# Varying a minibinder against a nuclear transport factor 2 family protein

A methionine sits on the target's β-sheet, with aromatic and aliphatic side chains around it and charged residues nearby. The target is a nuclear transport factor 2 family protein from Sphingomonadales, and its partner here is a helical minibinder of 71 residues. All structures and binding outcomes below are computed predictions, and none comes from an assay.

Target sequence: MRKFLTTSILAASIALAGCSGAADETATGDNVAAGAEAESEALTFNTPVDNDVLTKMFQWWNTAYKNPEGFTPEAFGTYFTDDAVMRINGKKRVSGLDDLATHFRKIQADTDKVVINLPFIRSFSSPDGSKIFTYHSIDAAANGEDSNELVMGYAEIRDGKISVIDFLSVDGTHEAYETAE

Starting binder sequence: DDDDNDEGLTDEQKLYKFLRRFQRRLERAIDEGFKNPKQREEGKEFVRKYARPVAEAAKGIYSKIIRRVNQ

That methionine is target M152. At the start, the binder meets it with F22 and L26 from helix 1 and with F46 and Y50 from helix 2. Each trial mutates the binder and is compared with the parent sequence, meaning the best design up to that point.

## F34V+K49M+I65V

Is F34V+K49M+I65V likely to harm binding?

Yes, it is predicted to be very harmful. In the parent sequence, binder loop residue F34 rests against target L43 and the stretch from F124 to P127, while binder K49 and I65 make no lasting contact. The variant cannot be placed reliably on the target. Valine may be too small to replace the ring, though the three mutations are not separated here.

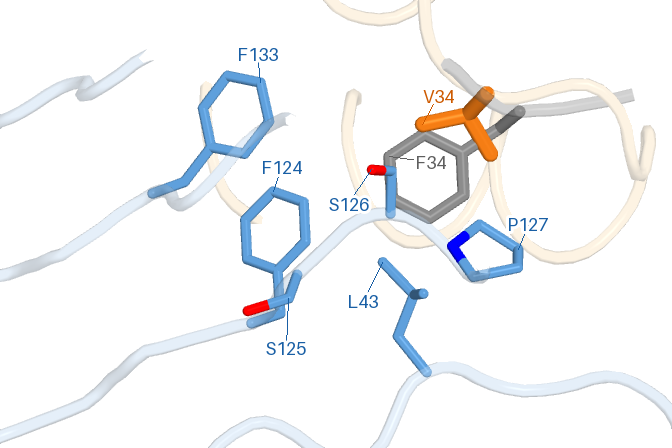
F34V is shown with the old side chain in gray, the new one in orange, and target L43, F124, P127 and their neighbours in blue. Each close-up shows one of several predicted models, with close polar atoms joined by dashes; the text goes by what most predictions agree on, which may be fewer bonds.

## R68P

Does the R68P variant represent an improvement in binding?

No, predicted binding is neither better nor worse, and the mutation is not kept. Neither arginine nor proline holds a steady target contact at this position in binder helix 3. Proline tends to disrupt helices, but it may be tolerated so near the end of the chain.

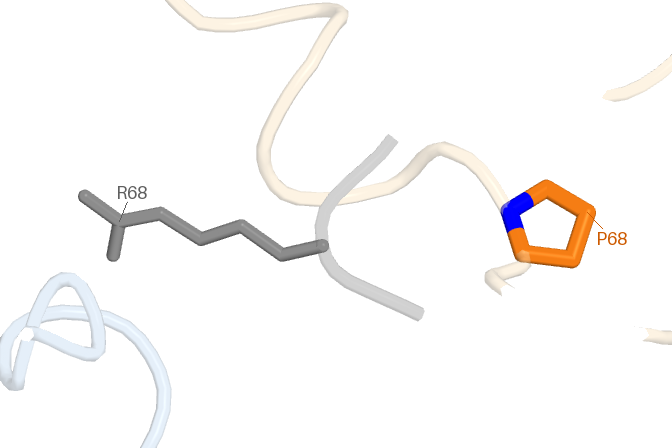
R68P is shown with no target residue close enough to draw.

## K38E+A51P

True or false: K38E+A51P makes a weaker binder.

True, it is predicted to become weaker. In binder helix 2, K38 only brushes target E41 and A42, and glutamate loses even that. Binder position 51 trades a faint contact with target L168 for one with M152. The binder shifts, and its F46 gains target Y135. A proline within the helix plausibly distorts it, but the charge reversal could also contribute.

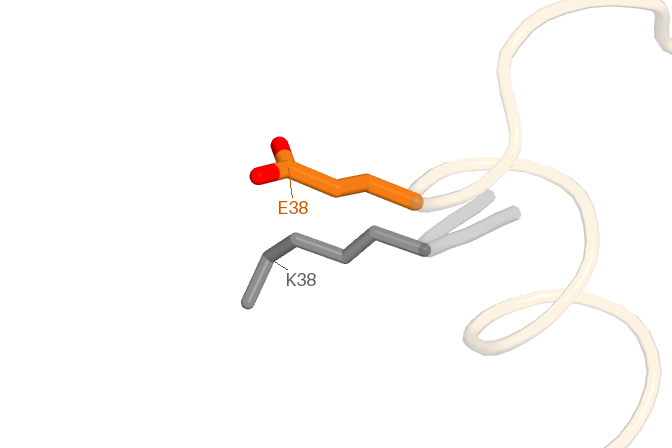
K38E appears without target residues, since none lies close enough.

## E42Y+A51W

Does E42Y+A51W compromise binding relative to the parent sequence?

Yes, modelled binding is severely compromised. Binder E42, in helix 2, normally lies against target A42 and L43 and hydrogen bonds to the L43 backbone, while binder A51 grazes target L168. With two bulky aromatics in their place, no dependable binding arrangement emerges. Crowding or loss of the hydrogen bond could be responsible.

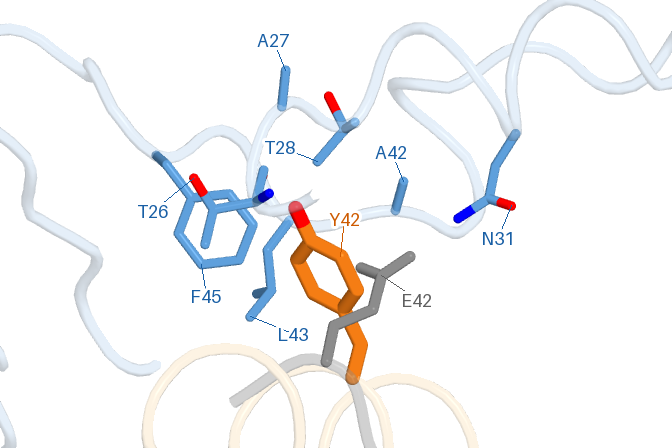
E42Y is laid onto the parent's pose near target residues including A42, L43 and F45.

## R25E+A51G+A57Y

Does R25E+A51G+A57Y improve or worsen binding?

It greatly worsens predicted binding. Binder R25, in helix 1, forms a salt bridge with target D166, despite also lying near target R87. Glutamate puts a like charge beside D166, probably turning attraction into repulsion. In binder helix 2, G51 only skims target M152 and L168 and may loosen the helix, while Y57 gains packing against target V170 and Y177. As the pose moves, binder F34 loses target L43, and binder E42 loses target A42 and its hydrogen bond to the L43 backbone. No single mutation can be assigned the blame.

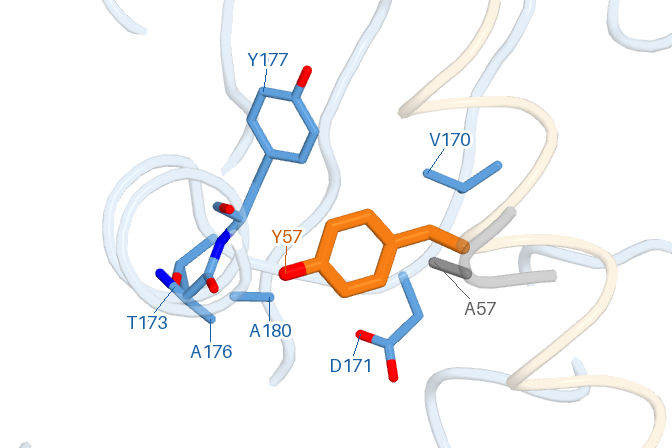
A57Y is shown near target residues including V170, D171 and Y177.

## Y50H

What is the consequence of Y50H for binding?

Predicted binding is essentially unaltered, and tyrosine stays. Binder Y50, in helix 2, hydrogen bonds to target R122 and packs against R122, Y135 and M152. Histidine keeps only the contacts with target Y135 and M152. This suggests that a smaller ring suffices and that the link to R122 is dispensable.

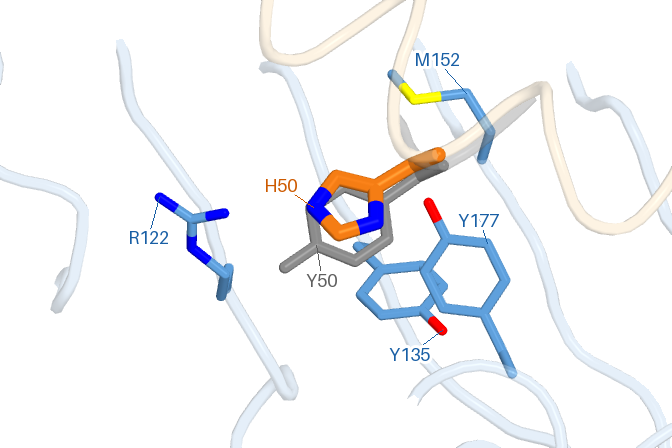
Y50H is shown with target R122, Y135, M152 and Y177.

## L26P+A29E+R68F

Is L26P+A29E+R68F likely to be harmful to binding?

Yes, the predicted harm is large. In binder helix 1, L26 and A29 both cover target F133 and Y154, with L26 also reaching target M152, whereas binder R68 has no steady partner. The variant yields no trustworthy pose. Proline probably disturbs the helix, and glutamate brings a charge to an aromatic patch, although neither effect is tested alone.

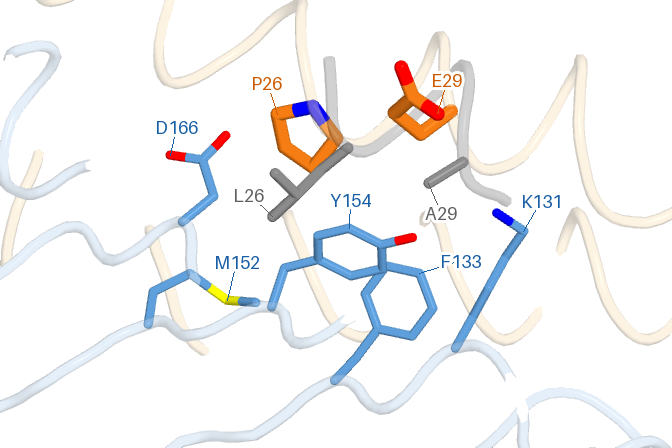
L26P+A29E is laid onto the parent's pose beside target K131, F133, M152, Y154 and D166.

## F18I+Y62W

Is the F18I+Y62W variant an improvement in binding?

Yes, it is a predicted improvement, and it becomes the parent sequence. Binder F18, in helix 1, touches target N89, G90 and L168, while the smaller isoleucine retains only N89. Position 62 in binder helix 3 has no steady target contact with either ring. The binder resettles so that its D1 meets target K91 and hydrogen bonds to the K92 backbone, and its D2 forms a backbone hydrogen bond with target G90. These new contacts may explain the gain, which belongs to the pair of mutations.

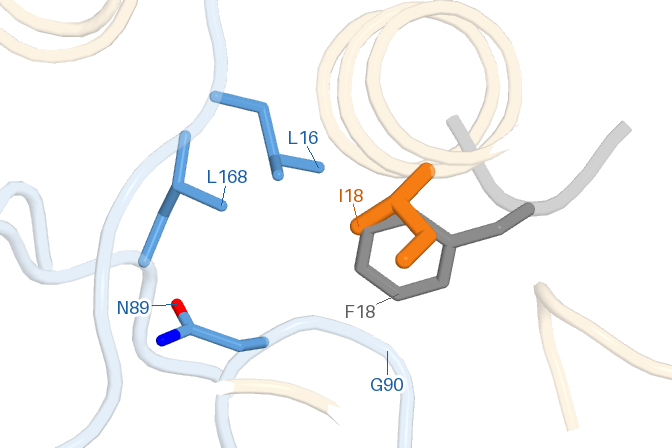
F18I is shown with target L16, N89, G90 and L168.

## A51L

True or false: A51L weakens binding to the target.

False, computed binding barely shifts, and the parent sequence stands. Binder A51 has no steady contact in this parent, while leucine reaches from helix 2 to target M152. The pose adjusts and a salt bridge between binder D3 and target K91 is lost, perhaps offsetting the added packing.

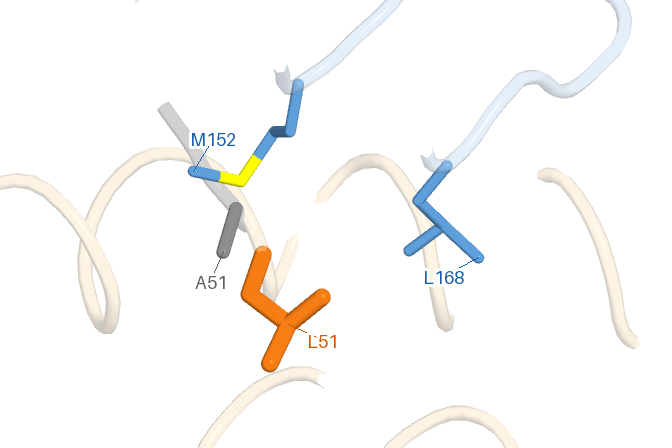
A51L is shown with target M152 and L168.

## A55Q+K64D+I65V

Does A55Q+K64D+I65V compromise binding?

No, it is predicted to match the parent sequence, which is retained. Binder positions 55, in helix 2, and 64, in helix 3, lack steady target contacts before and after. Binder V65 comes to rest against target E149 in a shifted pose, with no evident net benefit.

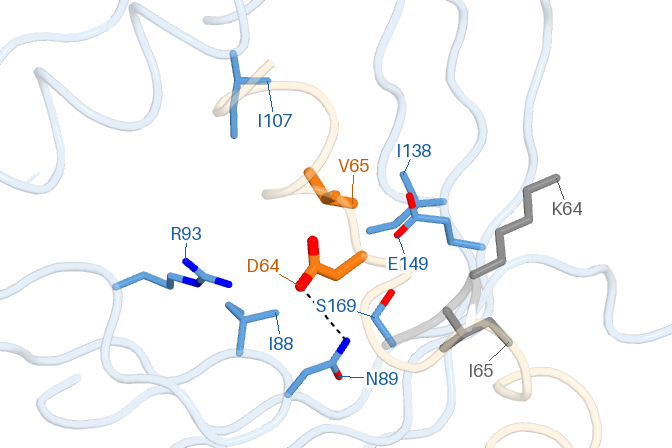
K64D+I65V is shown near target residues including N89, R93, E149 and S169.

## L15F+L26M

Does L15F+L26M improve or worsen binding to the target?

Neither; the prediction looks neutral, and the pair is not adopted. In binder helix 1, F15 reaches target V170, where leucine has no steady contact. Binder M26 keeps leucine's contacts with target F133 and Y154 but exchanges M152 for D166. A salt bridge from binder R68 to target D171 also disappears, so gains and losses may cancel.

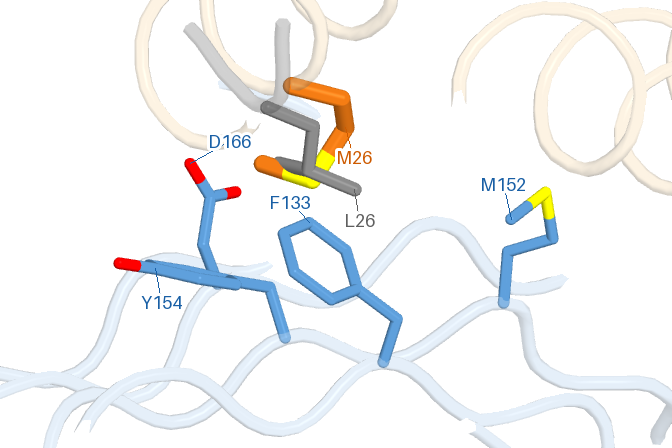
L26M is shown with target F133, M152, Y154 and D166.

## L15F+A51L+V54I

How would you summarise the effect of L15F+A51L+V54I on binding?

Predicted binding is enhanced, and all three mutations enter the parent sequence. From positions with no steady contact before, binder F15 engages target L168 and V170, and binder L51 engages target M152. In binder helix 2, I54 keeps valine's hold on target L168 and V170 and adds Y135, V151 and M152. Fuller hydrophobic coverage of the sheet seems to outweigh the contacts lost by binder D1, Q39 and R68. A51L is predicted to be neutral alone, as is L15F alongside L26M, but V54I is not isolated, so the gain may need the combination.

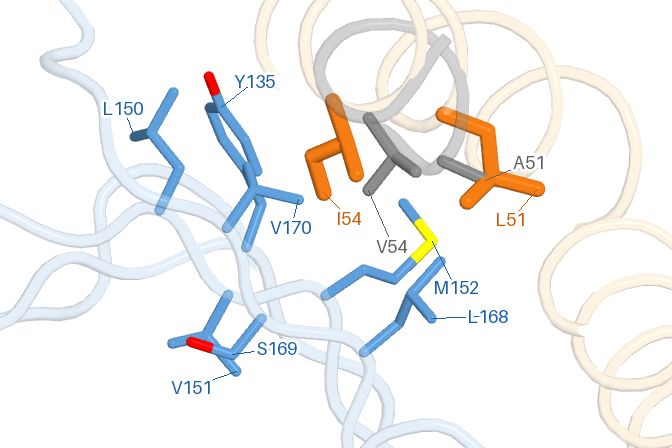
A51L+V54I is shown with target residues including Y135, V151, M152, L168 and V170.

## L26S+F34P+Q39L

Is L26S+F34P+Q39L likely to damage binding?

Yes, the modelled damage is large. Binder S26 retains target F133 but loses M152 and Y154. Binder P34 keeps only target P127 from phenylalanine's broad footprint. In binder helix 2, Q39L gives up target L43 and a hydrogen bond to the E41 backbone, touching P127 instead. Binder A29 and I30 also lose packing, and the salt bridge from binder E32 to target K131 breaks. New contacts elsewhere apparently cannot make up for this combined erosion.

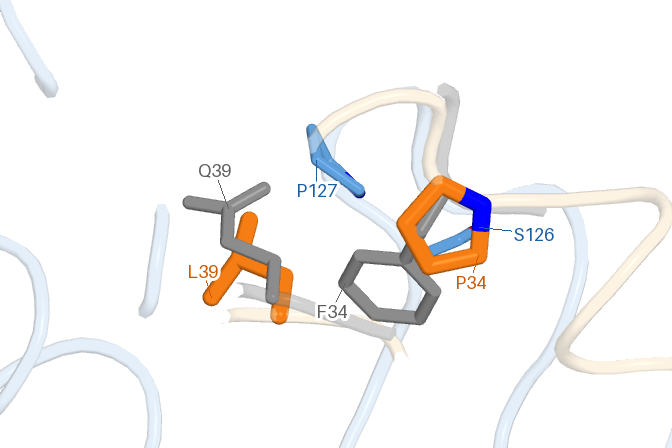
F34P+Q39L is shown with target S126 and P127.

## K38N+K64R

Does K38N+K64R compromise binding relative to the parent sequence?

No, predicted binding is about equal, and both lysines stay. Binder K38 has only a glancing contact with target E39, which asparagine drops. In this parent, binder K64 forms salt bridges with target E145 and D171, whereas arginine merely brushes D171. Those bridges seem to contribute little, as is common for charges exposed to water.

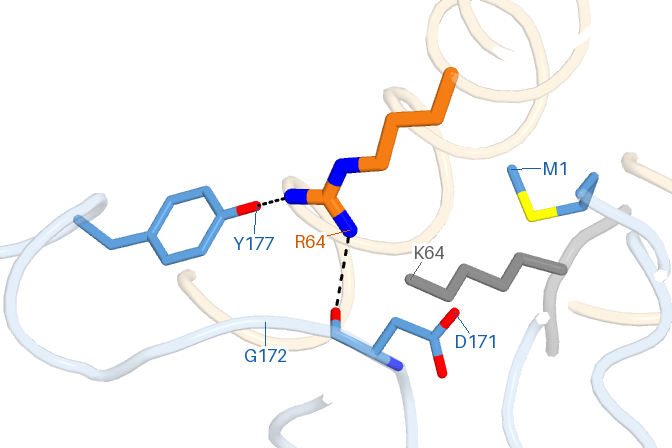
K64R is shown with target M1, D171, G172 and Y177.

## I61Q

Can you tell whether I61Q improves or worsens binding?

It improves predicted binding and is carried forward. Binder I61, in a loop, lies against target V170 and D171, while glutamine only grazes D171, so the local contacts do not explain the gain. The benefit may come from the shifted pose, in which binder I54 reaches target L150 and binder R68 and V69 form backbone hydrogen bonds to target R93 and K91, respectively. Binder F15 meanwhile loses target L168.

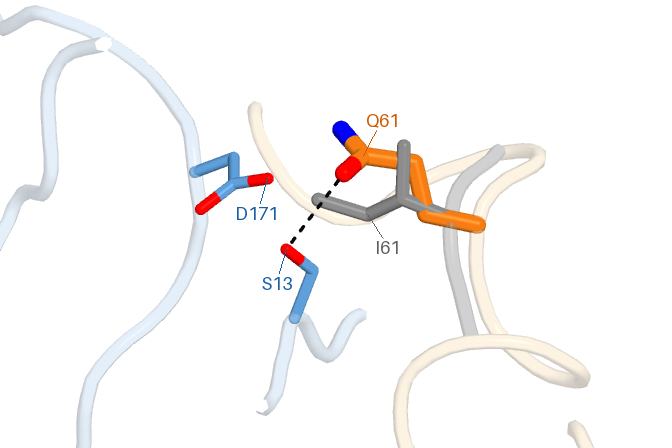
I61Q is shown with target S13 and D171.

## E42K

What does E42K do to binding?

It leaves predicted binding about the same and is not kept. Lysine in binder helix 2 still leans on target L43, but it lacks glutamate's contact with target A42 and hydrogen bond to the L43 backbone. Elsewhere, binder Y50 gains target M152 and binder A58 loses target V170. Neither the negative charge nor that hydrogen bond appears essential here.

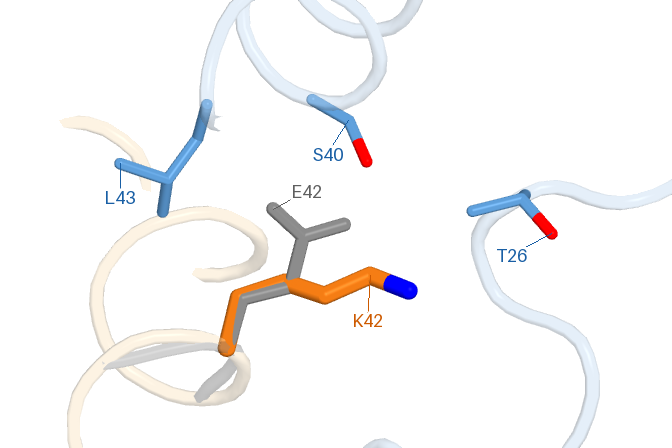
E42K is shown with target T26, S40 and L43.

## The resulting design

The best design overall is the I61Q variant, which carries L15F+F18I+A51L+V54I+I61Q+Y62W relative to the start and is predicted to bind far better than it.

Final binder sequence: DDDDNDEGLTDEQKFYKILRRFQRRLERAIDEGFKNPKQREEGKEFVRKYLRPIAEAAKGQWSKIIRRVNQ

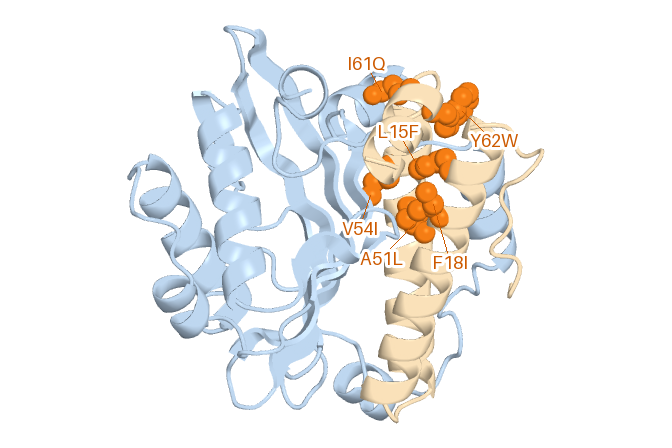
The final complex is shown with the target in pale blue, the binder in pale orange and the side chains that differ from the start as orange spheres.

## What this target wants from a binder

The predictions favor broad hydrophobic coverage of the target sheet around F133, Y135, M152, Y154, L168 and V170. Binder helix 1 supplies an aromatic F22, a long nonpolar side chain at 26, a small A29 and an aliphatic I30. Helix 2 supplies F46 and a ring at 50, either tyrosine or histidine. Larger aliphatic residues at binder positions 51 and 54 are favored in combination with F15, and I18 is favored together with W62.

Around this core, the preferred models keep binder F34 against target F124 to P127, and pair binder R25 with target D166 and binder E32 with target K131. They favor polar glutamine over isoleucine at binder position 61 and accept either charge at 42.

The changes to avoid, each seen only in combination with others, are proline at binder positions 26, 34 or 51, smaller side chains at 26 or 34, acidic residues at 25 or 29, and bulky aromatics at 42 and 51 together.